Researcher: The target is large ribosomal subunit protein eL33 from Candidatus Bathyarchaeota archaeon, and the binder is a nanobody. Both chains are numbered sequentially from their first residue.
Target sequence: MVKEKTEGLTYATVINFRIGLKTQKNNELLLKIPNIEDSSRAAGYIGKKVVCLLGSKKIHGKIVDVHGKNGVVRARFKKGLPGDVVGTKVLVF
Starting nanobody, the first incumbent: QVQLQESGGGLVQAGGSLRLSCAASGRTSSINAYGWFRQAPGTEREFVAAILWIDGSPYYADSVKGRFTISIDKAKNTVYLQMNSLKPEDTAVYYCAAAEMPNRYRMDQYWGQGTQVTVSS

A model of the two together, with the target as the first chain:
Amino acid sequence: MVKEKTEGLTYATVINFRIGLKTQKNNELLLKIPNIEDSSRAAGYIGKKVVCLLGSKKIHGKIVDVHGKNGVVRARFKKGLPGDVVGTKVLVF
Amino acid sequence: QVQLQESGGGLVQAGGSLRLSCAASGRTSSINAYGWFRQAPGTEREFVAAILWIDGSPYYADSVKGRFTISIDKAKNTVYLQMNSLKPEDTAVYYCAAAEMPNRYRMDQYWGQGTQVTVSS
Repeated sequence: MVKEKTEGLTYATVINFRIGLKTQKNNELLLKIPNIEDSSRAAGYIGKKVVCLLGSKKIHGKIVDVHGKNGVVRARFKKGLPGDVVGTKVLVF
Repeated sequence: QVQLQESGGGLVQAGGSLRLSCAASGRTSSINAYGWFRQAPGTEREFVAAILWIDGSPYYADSVKGRFTISIDKAKNTVYLQMNSLKPEDTAVYYCAAAEMPNRYRMDQYWGQGTQVTVSS
């Protein structure tokens, strides 16, 4: 049984945009969820909703896949995100 | 700096309804979201519902969608969870939570003490 450790409303930290071969994917972010250190635990988040709060606005996304072996997930958003979102927190539902 | 006080729990028969309240006090101006979680004996705490402060957008766990409604009264700093069509498996301690984002790089979280909901067959 995979144990999910929740200290409150689930959040993630934006690590980076997803980078394609020649272009940045401006609507896809790599996210780090606290205490999730492997791809098996990260896979349990596939399908969960993500909300990025930008002042009074919000942009919705969804976790669509795992990324790599170290617990990072990839989320796809409905709109492109500004470059200054790296390092910020997003809510995960 | 933020205190959350739940109320409205109790004993109810299956099929019945309850309304939970969570009154927020203290420095609440940076709270971005409120939520409800629940924990039954021998289980991990699970997400029930959340609501965004900015526009009242609600989010629900699949197990409660269509039966529970989260809402907020901004003037009273109070979050509600209307629980309809209750089932024995909804029995749990229900906790109010708040997420404060003083800036975009920091999130602080606050919890209430919990209120017991018991649904009998």
The structures and outcomes we discuss are computed, not measured: likely, but unverified, predictions from a structural model.

Researcher: The first mutant carries three substitutions in CDR3: M101→Q, Y105→Q and R106→E. Is it a worse binder than the incumbent?

Modeller: In the incumbent, M101 lies against the target's K89, Y105 covers the target's G87 and T88, and R106 only brushes K89. The mutant is predicted to bind worse. Q101 makes just slight contact with the target's Y11 and K89, while Q105 and E106 have no steady partner. The nanobody also settles differently: N32 leaves the target's L53, A50 leaves F93, and S57 loses its H-bond to K58. New contacts from A33 to L91 and P102 to Y11 don't appear to make up for that. Losing the aromatic ring at 105 may matter, but three substitutions together can't be separated.

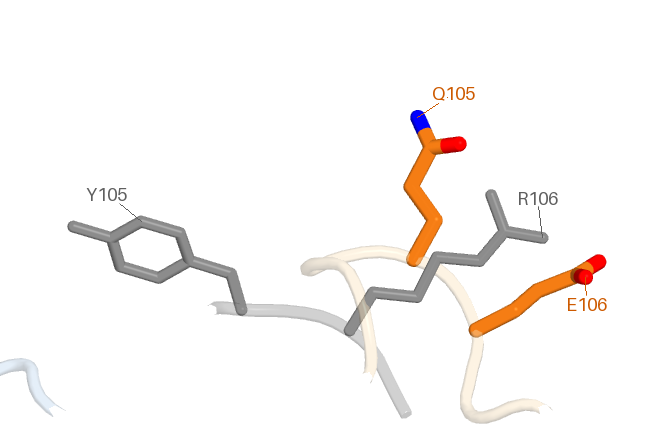
Y105→Q and R106→E, with the old side chains in gray, the new ones in orange and the old binder laid onto the new pose; no target residue is close enough to be drawn in blue. The close-ups each come from a single predicted structure, whose polar contacts are dashed; some don't hold up in repeat predictions, and the text doesn't count them.

Researcher: So the starting design remains the incumbent. Next is G35→V, in CDR1. How does it change affinity for the target?

Modeller: G35 has no side chain to offer and only grazes the target's L9. The substitution probably raises affinity, so this mutant becomes the incumbent. The contacts explain little of it, since V35 touches the target's T10 and F93 only lightly. A little extra hydrophobic surface near F93 may help.

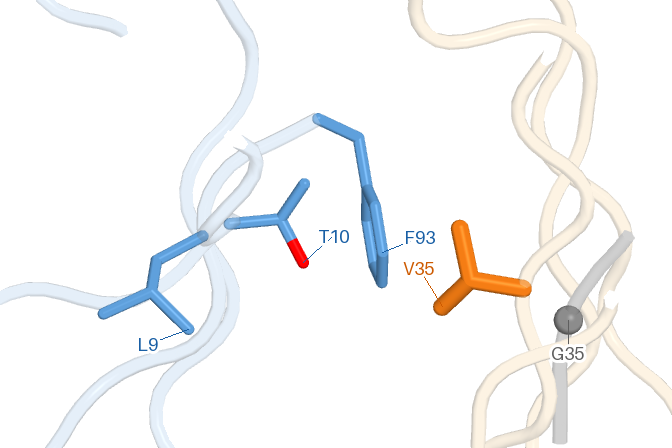
G35→V beside the target's L9, T10 and F93.

Researcher: With V35 in place, consider M101→Y in CDR3. Would it disrupt binding?

Modeller: M101 rests on the target's K89. Yes, binding is predicted to be disrupted, and the contacts don't say why. Y101 still lies on K89, reaches L91 as well, and its side chain H-bonds to the backbone of K89. On paper that is a gain, so this is a reminder that a longer contact list doesn't guarantee a better binder.

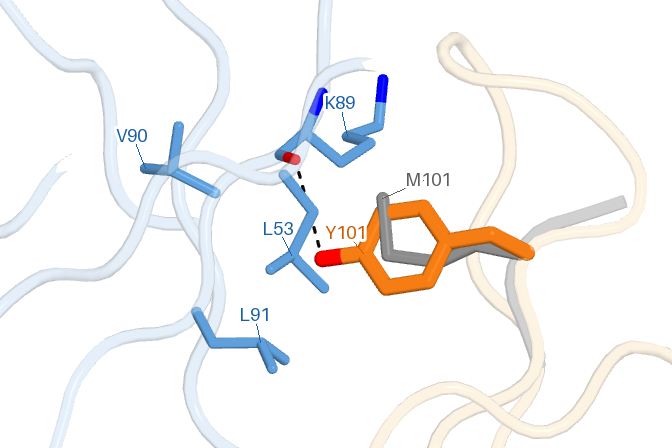
M101→Y near the target's L53, K89, V90 and L91.

Researcher: The V35 design stays, then. Briefly: Y105→D and binding?

Modeller: Y105 sits in CDR3 with its ring over the target's G87 and T88, and its backbone H-bonds to K89. The substitution impairs predicted binding. D105 only skims G87, T88 and K89, and the backbone H-bond is gone. M101 picks up the target's L91 and R104 picks up L54, without rescuing the mutant. The likely reason is that a small, charged side chain can't replace the broad surface of tyrosine.

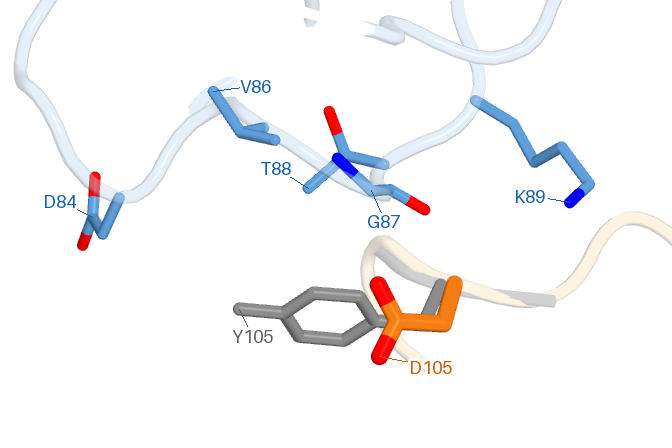
Y105→D near the target's D84, V86, G87, T88 and K89.

Researcher: The incumbent is unchanged. Moving to CDR2, is the L52→Q mutant a stronger binder?

Modeller: L52 packs against the ring of the target's F93. The mutant is predicted to be weaker, and by a large margin. Q52 leaves F93 and makes only faint contact with the target's V51 and K58. This is a single substitution, so the loss belongs to it. A polar amide probably suits this greasy spot poorly.

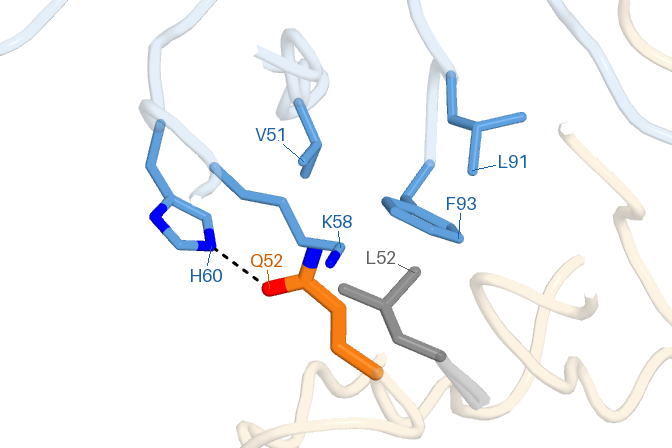
L52→Q near the target's V51, K58, H60, L91 and F93.

Researcher: Back to 105, this time with a hydrophobic residue: Y105→V, on the same incumbent. Would that compromise the hold on the target?

Modeller: Again, what is at stake is the ring over the target's G87 and T88 and the backbone H-bond to K89. The substitution likely does compromise the predicted hold. V105 keeps the backbone H-bond but loses the packing on G87 and T88. So the H-bond alone doesn't seem to be enough; the size of the tyrosine side chain probably counts too.

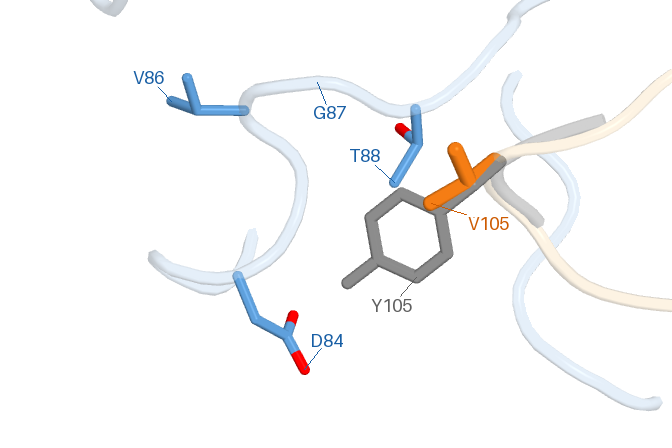
Y105→V near the target's D84, V86, G87 and T88.

Researcher: The next mutant spreads its substitutions: A50→S and I54→N in CDR2, and R106→L in CDR3. Is it worse than the incumbent?

Modeller: A50 packs on the target's F93, I54 lightly touches S56, and R106 lightly touches K89. The mutant is predicted to bind worse. Yet all three new residues keep the contacts of the old ones, and R104 even gains the target's L54. The contacts don't account for the loss, and nothing here shows which substitution is responsible.

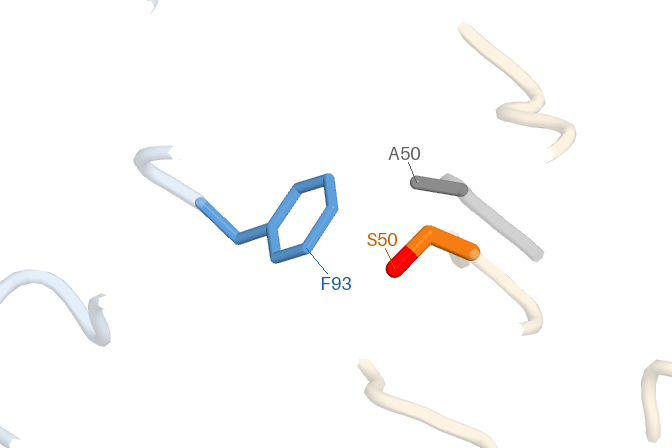
A50→S beside the target's F93.

Researcher: The incumbent holds. Now Y59→W in CDR2 together with R104→E in CDR3. How does the pair change affinity?

Modeller: Y59 packs on the target's V51, H60 and F93 and H-bonds to H60. R104 forms a salt bridge with the target's D84, lies on T88, and shares a backbone-to-backbone H-bond with K89. The pair probably lowers affinity, and by a lot. W59 keeps F93 and adds K49, but loses V51 and H60. E104 keeps T88 and the backbone H-bond and adds L54, but its negative charge now sits near negative D84, which is a plausible cost. S57 also loses its H-bond to K58. The two substitutions can't be judged separately.

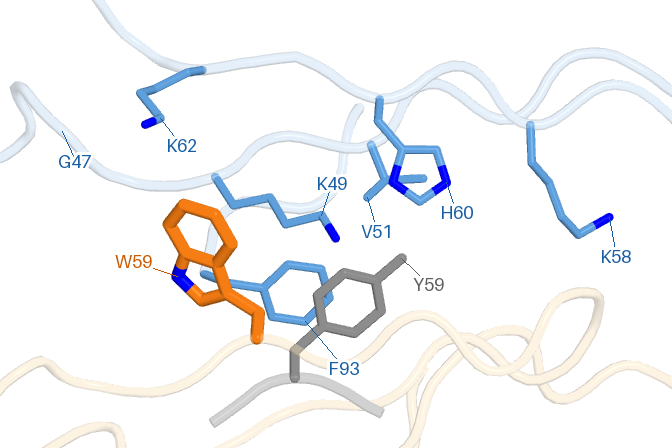
Y59→W near the target's G47, K49, V51, K58, H60, K62 and F93.

Researcher: Another triple on the V35 design: N32→V in CDR1, A50→L in CDR2 and Q109→F in CDR3. Would it disrupt binding?

Modeller: N32 packs on the target's L53, A50 on F93, and Q109 on L9. No, the mutant is predicted to enhance binding, and it becomes the incumbent. V32 and L50 keep their partners, while F109 spreads over the target's L9, T10, Y11 and L91. The pose shifts a little: M107 gains V90, W111 gains L9, Y59 gives up V51, and K65 moves away from the like-charged K49. Three larger or greasier side chains on a hydrophobic surface make sense together, but the credit is shared for now.

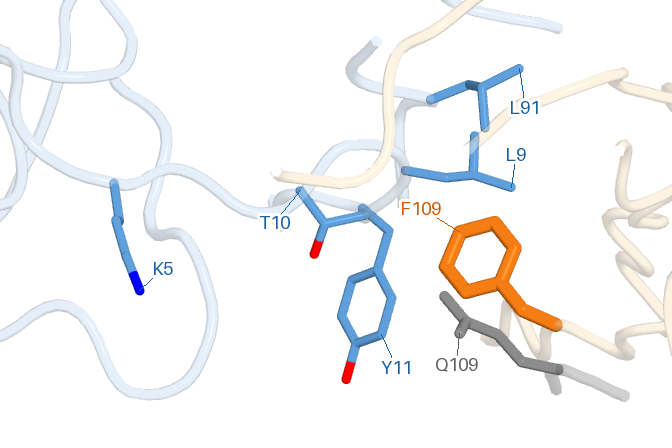
Q109→F near the target's K5, L9, T10, Y11 and L91.

Researcher: On that new incumbent, briefly: Y105→L with R106→S, and binding?

Modeller: Y105 still covers the target's G87 and T88 with its backbone H-bonded to K89, and R106 still only brushes K89. The pair impairs predicted binding. Neither L105 nor S106 finds a steady partner, and the pose shifts. R104 loses its salt bridge to the target's D84, M101 leaves K89, and S57 loses its H-bond to K58. In return, L52 reaches K58, A99 reaches L91, and the backbone of E100 H-bonds to Y11. Loss of the tyrosine is a reasonable suspect, though S106 came with it.

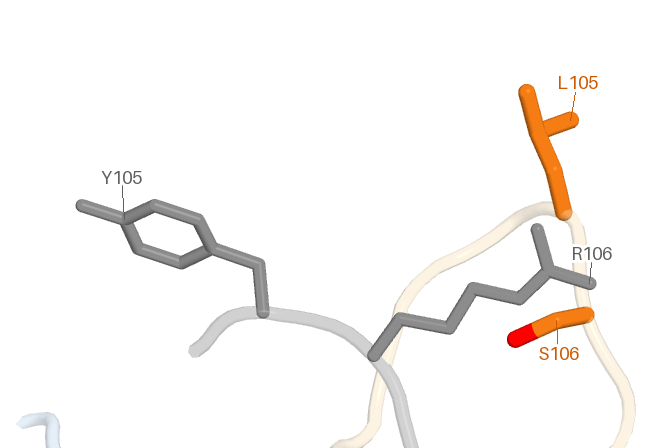
Y105→L and R106→S, with the old binder laid onto the new pose; no target residue is close enough to be drawn.

Researcher: The triple mutant remains the incumbent. Next, V35→W in CDR1 and F109→D in CDR3. Is this variant stronger?

Modeller: V35 now packs on the target's L9, and F109 covers L9, T10, Y11 and L91. The variant is predicted to be weaker. W35 holds L9 and adds L91, but D109 keeps only L9 from the old set and turns up beside K3. M107 loses V90, while W111 gains G8. A charged side chain in place of a ring on this hydrophobic patch is the likelier problem, though the pair doesn't prove it.

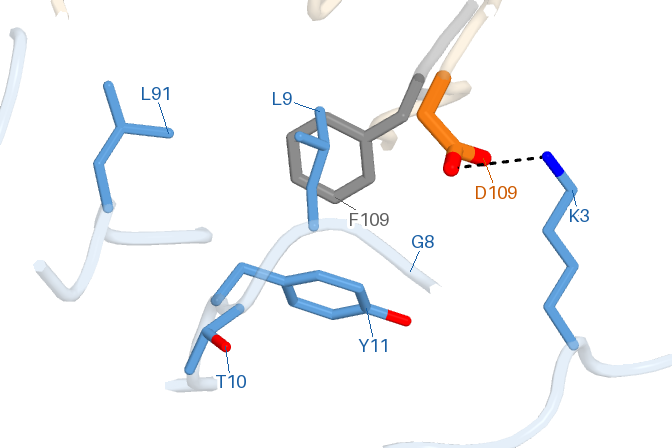
F109→D near the target's K3, G8, L9, T10, Y11 and L91.

Researcher: Then test that position by itself: F109→Q, which puts back the starting residue. Would it compromise the hold?

Modeller: F109 has the same four partners: the target's L9, T10, Y11 and L91. Yes, it likely compromises the predicted hold. Q109 packs only on L9, and its side chain H-bonds to that residue's backbone. D55 also leaves K58 and M107 leaves V90, while W111 gains G8. This isolates position 109, so F109 earns some of the earlier triple's predicted gain. Its broad hydrophobic contact seems worth more than glutamine's H-bond.

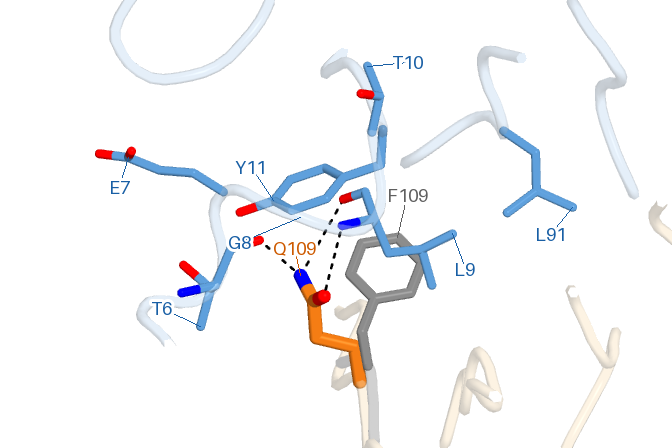
F109→Q near the target's T6, E7, G8, L9, T10, Y11 and L91.

Researcher: F109 stays. Now V35→G, back to the original glycine, along with Y59→F in CDR2. Is this a worse binder than the incumbent?

Modeller: V35 packs on the target's L9, and Y59 currently packs on F93 alone. No, the mutant is predicted to bind better, and it becomes the incumbent. G35 has no steady contact, but F59 lies on the target's V51, H60 and F93. L50 also gains L91, and L52 gains K58. Phenylalanine lacks tyrosine's polar hydroxyl, which may suit a patch lined by V51 and F93. The pair can't show whether losing V35 helps, hurts or does nothing.

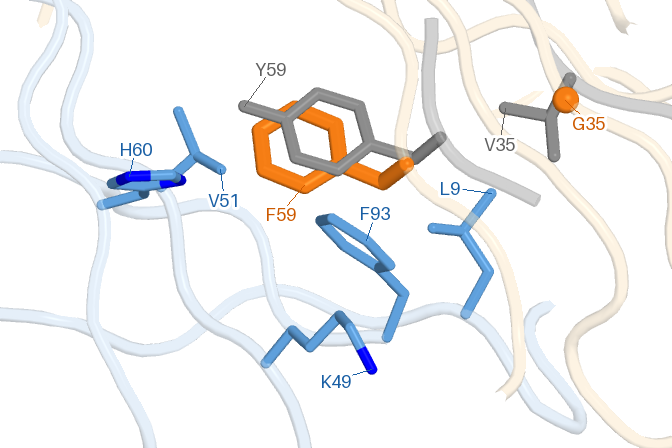
V35→G and Y59→F near the target's L9, K49, V51, H60 and F93.

Researcher: On this incumbent, L50→A and F59→Y in CDR2, plus D108→T in CDR3. How does affinity change?

Modeller: L50 packs on the target's L91 and F93, F59 on V51, H60 and F93, and D108 on nothing steady. The mutant probably lowers affinity, and by a lot. A50 keeps F93 but loses L91. Y59 retains its packing and H-bonds to H60, and T108 remains without a partner. Elsewhere L52 loses V51, M101 loses L53, Y105 loses T88, and K65 comes back near like-charged K49. The shorter side chain at 50 is a likely contributor, but the three changes aren't separated.

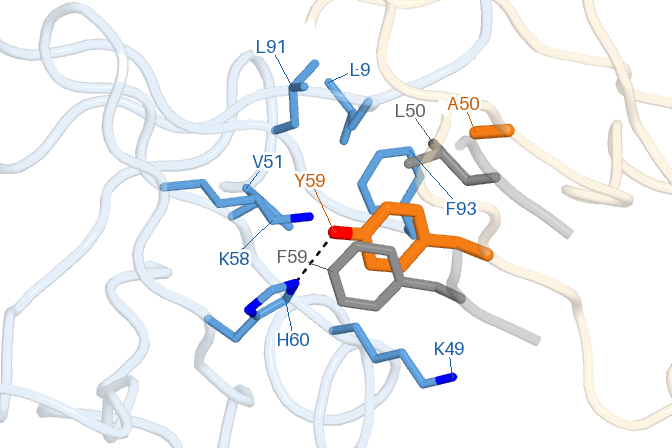
L50→A and F59→Y near the target's L9, K49, V51, K58, H60, L91 and F93.

Researcher: The incumbent stands. Consider F59→M in CDR2 with Y105→L in CDR3. Would that disrupt binding?

Modeller: F59 covers the target's V51, H60 and F93; Y105 covers G87 and T88 and has its backbone H-bond to K89. Yes, binding is predicted to be disrupted. M59 loses V51, and L105 loses G87 while keeping T88 and the H-bond. L50 also leaves L91, and L52 leaves V51. Both substitutions swap an aromatic ring for a flexible or smaller chain, and either could be the cause.

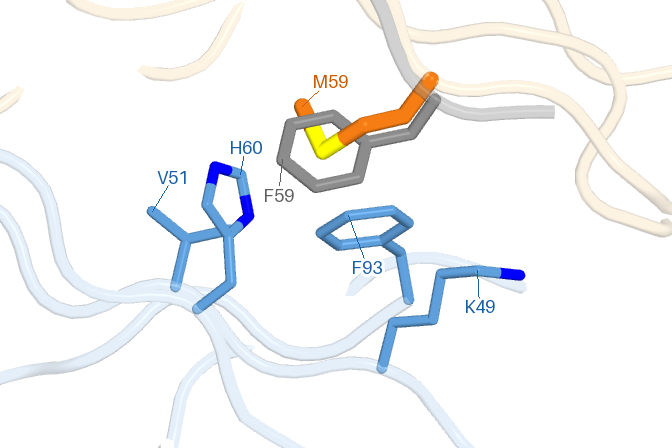
F59→M near the target's K49, V51, H60 and F93.

Researcher: Briefly: R104→Q with M107→Y, both in CDR3, and binding?

Modeller: R104 packs on the target's L54 and T88, bridges to D84 and shares the backbone H-bond with K89. M107 packs on Y11, K89, V90 and L91. No real effect is predicted, so the incumbent is kept. Q104 loses the salt bridge but keeps everything else, and Y107 keeps all four of M107's partners. A99 gains L91 while L50 loses it. The preserved packing probably explains the tie, although one change could be masking the other.

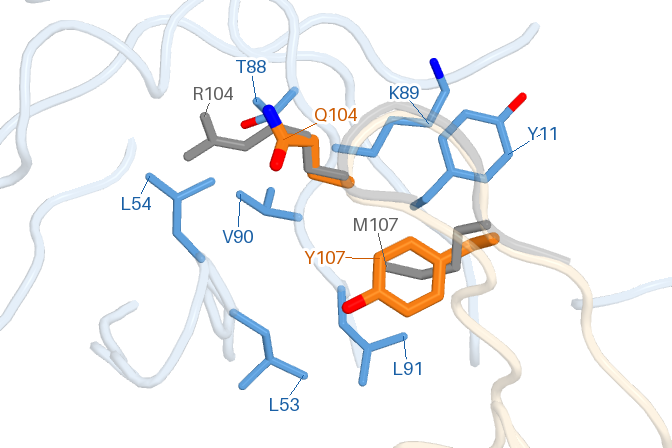
R104→Q and M107→Y near the target's Y11, L53, L54, T88, K89, V90 and L91.

Researcher: That was the last mutant. Which design stands at the end?

Modeller: The one carrying G35 and F59. It differs from the start by N32→V, A50→L, Y59→F and Q109→F, and it is predicted to bind far better than the start.
Final nanobody: QVQLQESGGGLVQAGGSLRLSCAASGRTSSIVAYGWFRQAPGTEREFVALILWIDGSPFYADSVKGRFTISIDKAKNTVYLQMNSLKPEDTAVYYCAAAEMPNRYRMDFYWGQGTQVTVSS

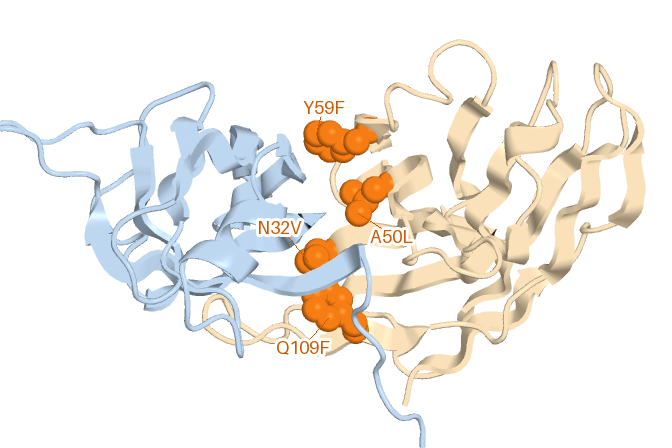
The whole final complex, with the target in pale blue, the binder in pale orange and the side chains that differ from the start as orange spheres.

Researcher: What does this target want from a binder, then?

Modeller: The predictions favor hydrophobic side chains against the target's L9, V51, L91 and F93. Position 109 wants a large aromatic: F109 beats glutamine in a direct swap. Position 52 wants leucine, since glutamine alone costs a great deal. Leucine at 50 and phenylalanine at 59 look favorable, but each was only tried in company.

Researcher: And the rest of CDR3?

Modeller: Keep Y105 over the target's G87 and T88. Aspartate and valine each do worse alone, and glutamine and leucine do worse in combinations. Keep M101 too, since tyrosine alone is worse for reasons the contacts don't show. At 104, avoid a negative charge near the target's D84; arginine fits, but glutamine may be tolerated. At 107, methionine and tyrosine look interchangeable, with the same caution about paired changes.

Researcher: What stays open?

Modeller: Position 35, mainly. Valine helps the starting design, yet glycine returns in the better pair with F59. V32 is also unproven by itself, and D55 and S57, which hold the target's K58 through a salt bridge and an H-bond, were never varied. In short, the predictions favor covering the greasy strands with well-fitted hydrophobic and aromatic side chains, and avoiding polar or charged replacements there, even when they offer an H-bond.